Student: The target is a bacterial DUF4440 domain-containing protein, with this sequence: MKVKVLSIKPLTEDVAIVLTASGAGKDATIRYEKLQTLMMIRRSDRWTCAAFQNTDMSPRAKSLYNSSQ

The starting design is a 79-residue minibinder: MSIEEYLSTEDFDYIVKTLEFADLVRKKLRERGYKPRLLEIKFDGDDPIPYYALADGRRVVVRFTEEGIEIEIENPSEN

Predicted starting complex, target first:
């Protein structure tokens, strides 16, 4: 399993949305097939994941995130 | 839901450390008397590049160097 962080966008100082791509394979042949969204919340100076979603990539998303390999 | 089935401990730790890095930079900017607002974190390869706006509209760019963290306050380029 390989994960690549695509973006981190803050909603507040204490809430951030993290978007990742994930896939399987070796480094040179990793095929990204999932998009993951994490809602990260900071409480008491610690970041934890409050929500997580793992979603299949659409064909367009697969084209975008695998074309740089 | 078990996040561990979809995200390794190493990958999760990377996300947390990236957010902690942005917190550290914000703290350093506040120590210098600024009031920064994080706009987003972009990535240059594996290097997180946080982008901030200041209350007066100026932007802050952070660079990671061999000697440490470089914090630059950008001037508008139209002059």
């Amino acid at each position: 399993m390989k994960v690549k962080v695509l973006s981190i966008k803050p909603l507040t100082e204490d809430v951030a949305i993290v978007l990742t791509a994930s896939g399987a394979g070796k480094d040179a042949t990793i095929r990204y097939e999932k998009l993951q969204t994490l809602m990260m919340i900071r409480r008491s100076d610690r970041w934890t994941c409050a929500a997580f979603q793992n979603t299949d990539m659409s064909p367009r998303a697969k084209s975008l995130y695998n074309s740089s390999q | 839901m078990s996040i561990e089935e979809y995200l390794s401990t190493e990958d999760f730790d990377y996300i947390v450390k990236t957010l902690e890095f942005a917190d550290l930079v914000r703290k350093k900017l506040r120590e210098r008397g600024y009031k920064p607002r994080l706009l987003e974190i972009k990535f240059d390869g594996d290097d997180p590049i946080p982008y901030y706006a200041l209350a007066d509209g100026r932007r802050v760019v952070v660079r990671f160097t061999e000697e440490g963290i470089e914090i630059e306050i950008e001037n508008p380029s139209e002059n």

Where do the two meet?

Tutor: The binder's first two helices lie across the target's strands, covering nonpolar side chains such as Val3, Val5, Ile8, Leu38, Met40, Trp47 and Phe52. The binder's first strand runs beside target Ile8. Nothing here is measured: the structures and all effects on binding are a model's predictions.

Student: What happens when binder Leu19, in helix 2, becomes Thr?

Tutor: Leu19Thr ranks far worse than the start. Leucine rests against target Met40 and Trp47, whereas threonine keeps only Trp47, and binder Ile15 loses Met40 too. A short, polar side chain probably leaves this greasy patch poorly filled. The start remains the working design.

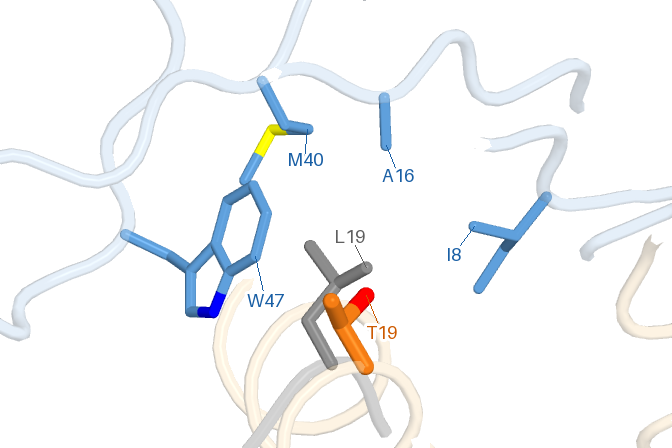
Leu19Thr beside target Met40 and Trp47, with the old side chain gray, the new one orange and target residues blue. Here and below, any dashes link polar atoms that lie close in one sampled model; the discussion ignores those that don't recur across predictions.

Student: And Glu40Asn, in the binder's first strand?

Tutor: It ranks about the same and is not kept. Glutamate only grazes target Ile8, Lys9 and Pro10, and asparagine grazes Ile8 and Pro10, so the charge seems to contribute little.

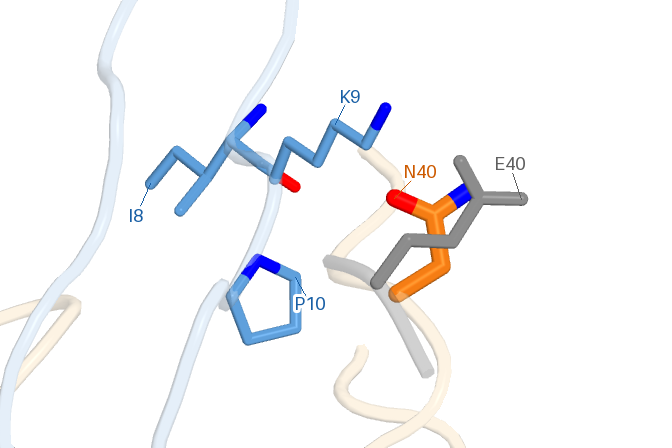
Glu40Asn near target Ile8, Lys9 and Pro10.

Student: What about Leu19Pro?

Tutor: Predicted binding is far weaker, and the variant has no reliable docked position. Proline lacks both leucine's reach and the backbone NH that a helix needs midway along, so it may harm the helix as well as the packing against target Met40 and Trp47.

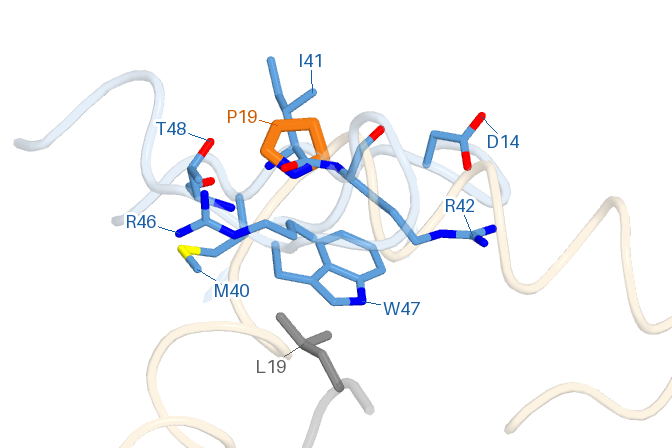
Leu19Pro laid onto the earlier design's pose, near target Met40, Arg42 and Trp47.

Student: How does Ile3Pro fare, in helix 1?

Tutor: This variant ranks better and becomes the working design. Isoleucine touches target Cys49 and Phe52, while proline keeps just Phe52. Binder Leu7 gains target Gln36, but binder Tyr6 loses a backbone hydrogen bond with that residue and binder Phe12 loses target Met40. The contacts don't explain the gain, though proline often suits the start of a helix.

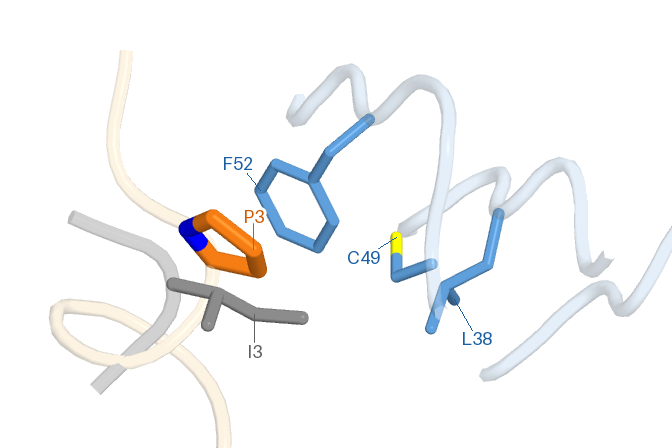
Ile3Pro with target Leu38, Cys49 and Phe52.

Student: What if Ile15Tyr, Leu19Asp and Leu38Ile come together?

Tutor: The variant is far inferior by the score, with no dependable pose. In the working design, Ile15 sits on target Val18 and Met40, and the binder's Leu38 on target Pro10. Aspartate at 19 would put a charge against a nonpolar patch, and tyrosine at 15 might crowd it, but their effects can't be separated.

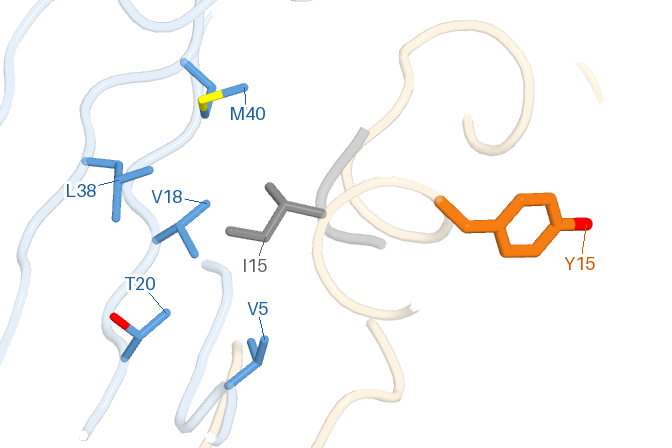
Ile15Tyr laid onto the earlier design's pose, among target Val5, Val18, Leu38 and Met40.

Student: And Ile15Val with Glu20Tyr and Phe43Trp?

Tutor: The ranking is essentially unchanged, so none is carried forward. Val15 keeps target Val18 and Met40. Tyr20 lies against target Arg46 and Trp47 and hydrogen-bonds to the Trp47 backbone, where glutamate hardly made contact. In strand 1, Trp43 adds target Ser7 to Val5 and Ile8. However, binder Val16 loses target Trp47, and gains and losses may cancel.

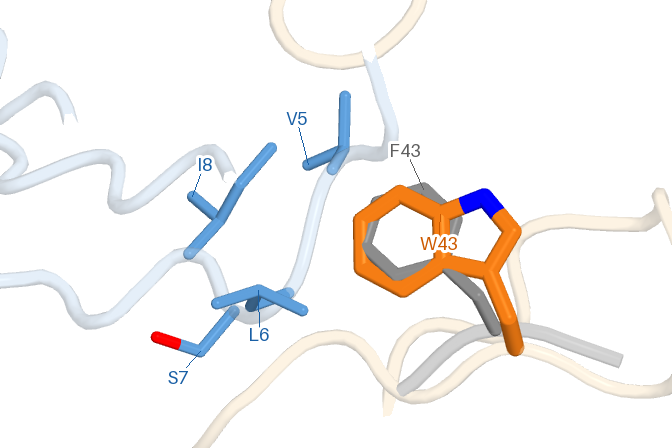
Phe43Trp beside target Val5, Leu6, Ser7 and Ile8.

Student: What do Asp11Glu, Leu19Ala and Asp23Thr do to helix 2?

Tutor: Predicted binding is much weaker, and the binder can't be placed with confidence. Asp11 ordinarily touches target Val3. Alanine removes most of the side chain at 19, and threonine cannot replace Asp23's salt bridge to target Arg42 and may forfeit its hydrogen bond to Trp47. The changes at 19 and 23 are both plausible causes.

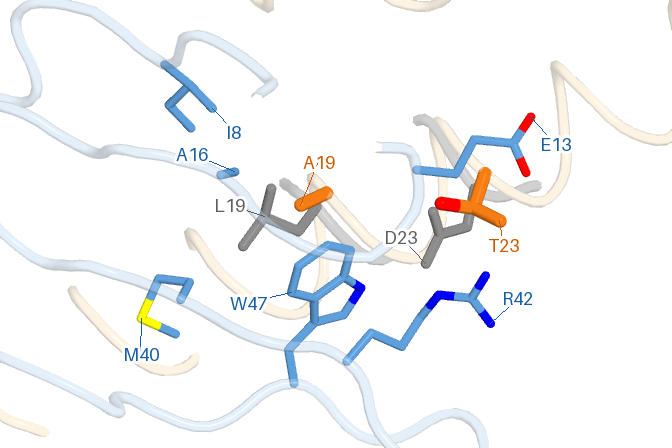
Leu19Ala and Asp23Thr laid onto the earlier design's pose, near target Met40, Arg42 and Trp47.

Student: How about Ile15Met alone?

Tutor: It ranks worse. Methionine keeps target Val18 but trades Met40 for Leu38, and binder Arg26 loses touch with target Glu13. A compact, branched side chain may fit this spot more snugly than a long, flexible one.

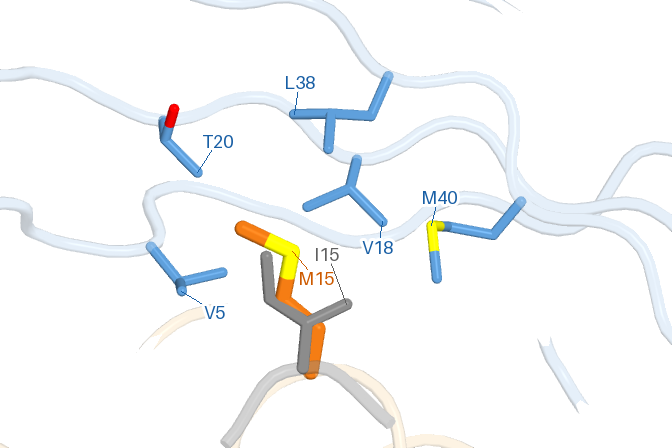
Ile15Met among target Val5, Val18, Leu38 and Met40.

Student: And Ile41Val, in strand 1?

Tutor: That is inferior by the score. Binder Ile41 packs against target Ile8 and shares a backbone hydrogen bond with it. Valine still touches Ile8, but the bond is absent in this variant. Valine has the same backbone groups, so the underlying cost may be a looser fit from having one carbon fewer.

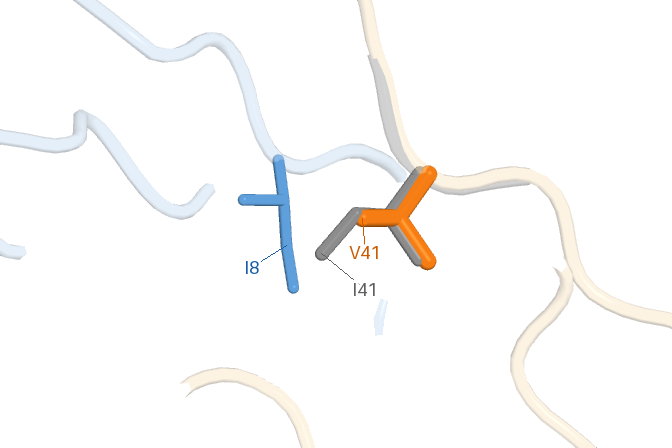
Ile41Val beside target Ile8.

Student: What comes of Pro3Leu, Tyr6Phe and Asp11Glu together?

Tutor: Predicted binding stays about level, and the working design stands. Leu3 keeps target Phe52, and Glu11 keeps target Val3. In helix 1, Tyr6 lies on target Phe52 and Asn54, whereas Phe6 leaves Asn54 and reaches Val3, Thr20, Gln36 and Leu38. Binder Leu7 meanwhile loses Gln36 and Phe52, so the packing looks redistributed more than improved.

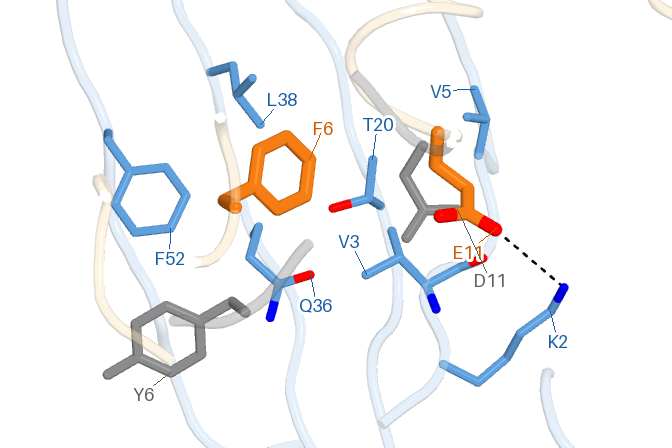
Tyr6Phe and Asp11Glu, with the old binder laid onto the new pose, near target Val3, Thr20, Gln36, Leu38 and Phe52.

Student: What about Val16Ile, in helix 2?

Tutor: Predicted binding is stronger, and the edit joins Pro3 in the working design. Both side chains meet target Trp47, and binder Ile15 now also reaches target Val5. The extra carbon may improve the fit against the tryptophan, and isoleucine is somewhat more comfortable in a helix than valine.

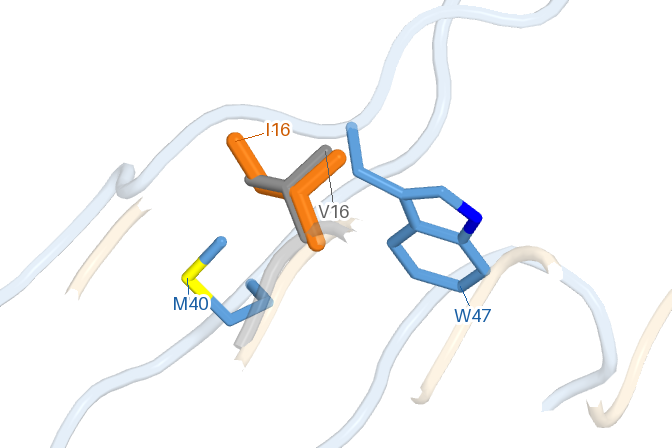
Val16Ile near target Met40 and Trp47.

Student: And Asp11Ile, Phe12Met and Glu20Tyr in the same helix?

Tutor: The variant is superior by the score, and all three are carried forward. Ile11 gives target Val3 a nonpolar partner in place of a charged one. Met12 keeps target Leu38 and swaps Cys49 for Met40. Tyr20 rests on target Trp47 and hydrogen-bonds to the backbone of target Asp45. Binder Tyr6 also gains a hydrogen bond to target Ser22. No single edit can take the credit, and Glu20Tyr appeared earlier in a combination with no net gain.

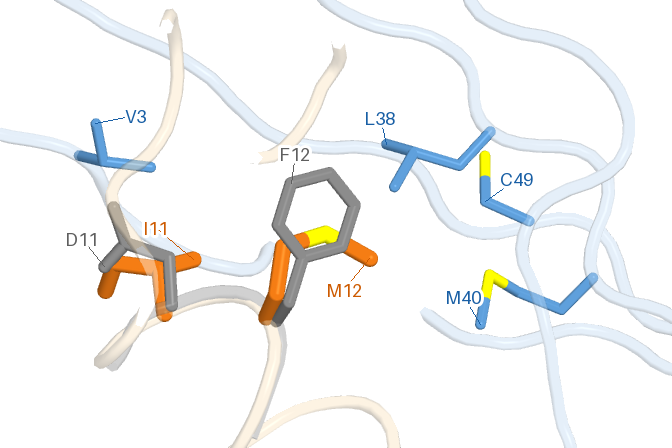
Phe12Met and Asp11Ile with target Val3, Leu38, Met40 and Cys49.

Student: What does Asp13Asn do?

Tutor: It ranks much the same and is left out. This helix 2 position makes no lasting contact with the target as either residue, which probably explains why its charge hardly matters.

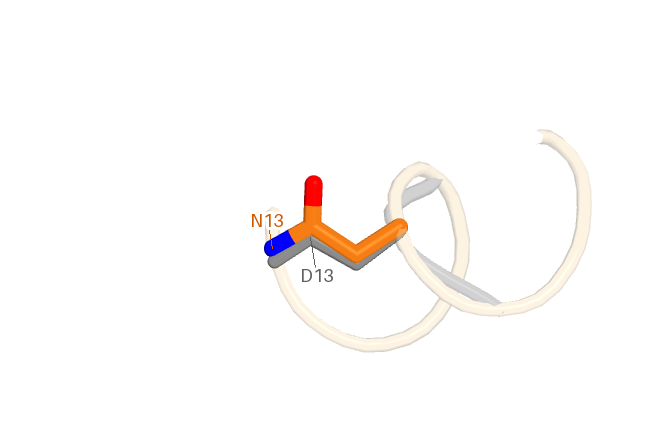
Asp13Asn, with no target residue close enough to draw.

Student: And Lys28Arg, farther along that helix?

Tutor: The variant is comparable by the score and is not adopted. The positive charge is preserved, and neither side chain steadily engages the target.

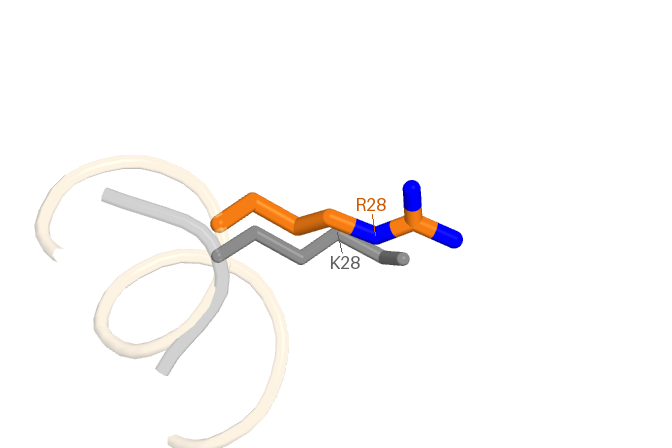
Lys28Arg, with no target residue near enough to show.

Student: How does Leu7Phe fare, in helix 1?

Tutor: Predicted binding is weaker. Leucine already touches target Val3, Gln36, Leu38 and Phe52. Phenylalanine keeps these and adds Thr20, and binder Tyr6 gains a hydrogen bond to Gln36, but binder Met12 loses target Met40. The larger ring may disturb the neighboring packing despite touching more of the target.

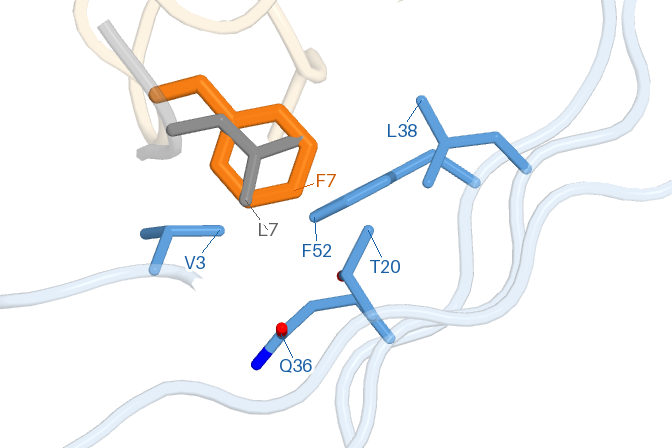
Leu7Phe among target Val3, Thr20, Gln36, Leu38 and Phe52.

Student: What about Met1Asn, at the binder's N-terminus?

Tutor: It ranks worse. Methionine only brushes target Phe52, while asparagine settles against it, and binder Tyr6 loses both its packing and its hydrogen bond with target Ser22. The cost may therefore be indirect, through a shift in how helix 1 sits.

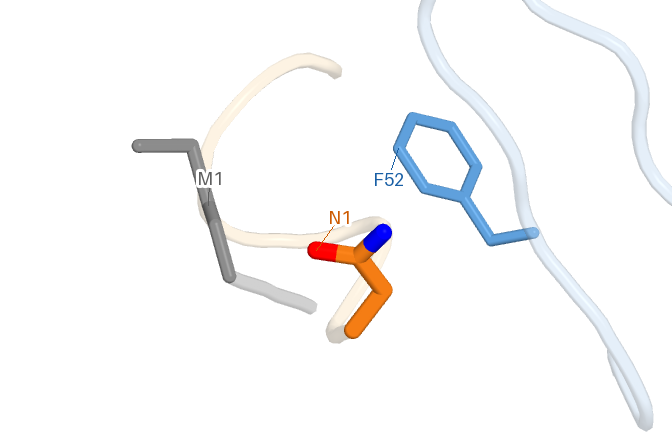
Met1Asn near target Phe52, with the old binder laid onto the new pose.

Student: And Tyr6Phe with Leu39Glu and Ile41Val?

Tutor: The variant is inferior by the score. Phe6 keeps tyrosine's packing partners but has no hydroxyl to bond with target Ser22. Glu39, like leucine, merely skims target Pro10. Val41 retains the backbone hydrogen bond to target Ile8 here, so valine doesn't necessarily break it. Ile41Val ranked worse alone and may contribute again, but the blame can't be divided.

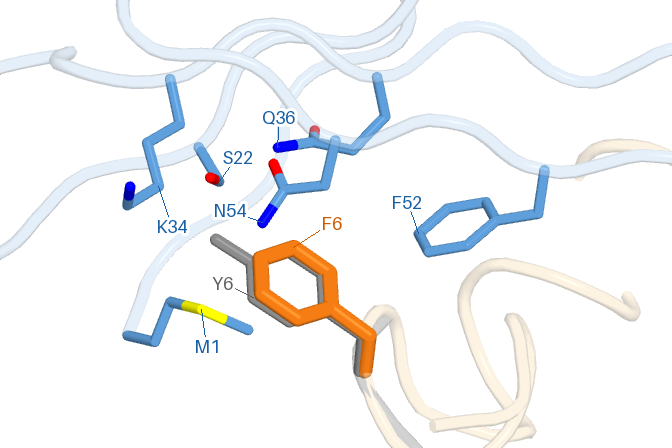
Tyr6Phe with target Met1, Ser22, Gln36, Phe52 and Asn54.

Student: What happens with Glu70Thr, in strand 4?

Tutor: Predicted binding is virtually unchanged, and the edit is not kept. Neither residue has a steady partner on the target, so little at the interface is at stake.

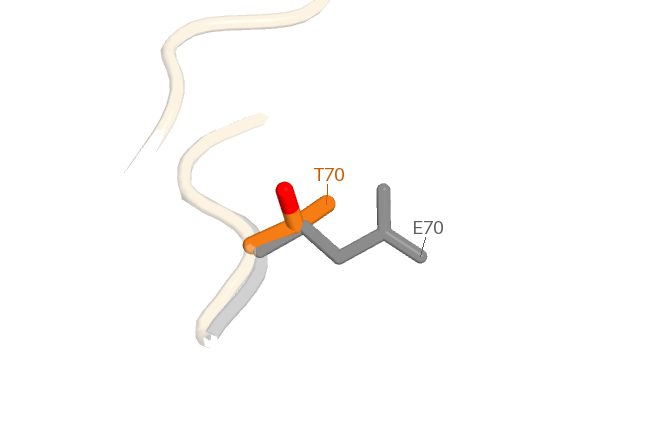
Glu70Thr, with no target residue close enough to appear.

Student: Which design is best overall?

Tutor: The one carrying Ile3Pro, Asp11Ile, Phe12Met, Val16Ile and Glu20Tyr. It ranks far better than the start, and its interface is predicted with confidence. Its sequence is: MSPEEYLSTEIMDYIIKTLYFADLVRKKLRERGYKPRLLEIKFDGDDPIPYYALADGRRVVVRFTEEGIEIEIENPSEN

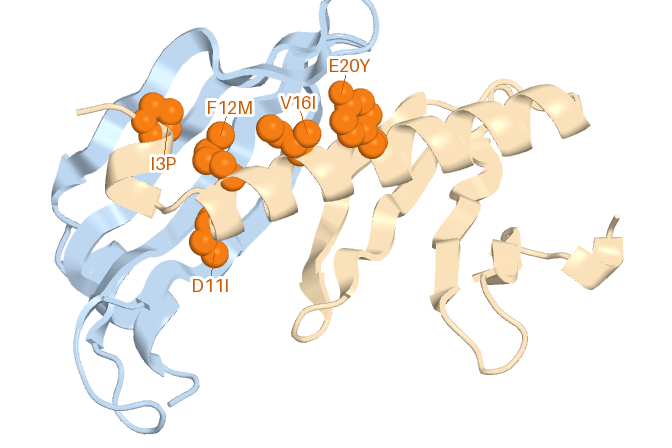
The final complex, with the target pale blue, the binder pale orange and the side chains that differ from the start as orange spheres.

Student: So what does this target want from a binder?

Tutor: The predictions favor a closely fitted nonpolar face on helix 2. Binder Leu19 covers target Ile8, Met40 and Trp47, and every variant replacing it ranks far worse. Beside it, they favor isoleucine over methionine at 15 and over valine at 16. Ile11 on target Val3, Met12 on target Leu38 and Met40, and Tyr20 on target Trp47 are favored as a set.

In helix 1, they favor proline over isoleucine at 3 and leucine over phenylalanine at 7, both by target Phe52. In strand 1, Ile41 is preferred to valine for pairing with target Ile8. The best design also has polar links from binder Tyr6 to target Ser22, from binder Asp23 to target Arg42 and Trp47, and from binder Arg26 to target Glu13, though no variant isolates their worth.

The changes to avoid are small, polar or helix-breaking residues at binder position 19, extra bulk at 7, a shorter side chain at 41 and asparagine at 1. The edits at 13, 28 and 70, away from the target, make little predicted difference.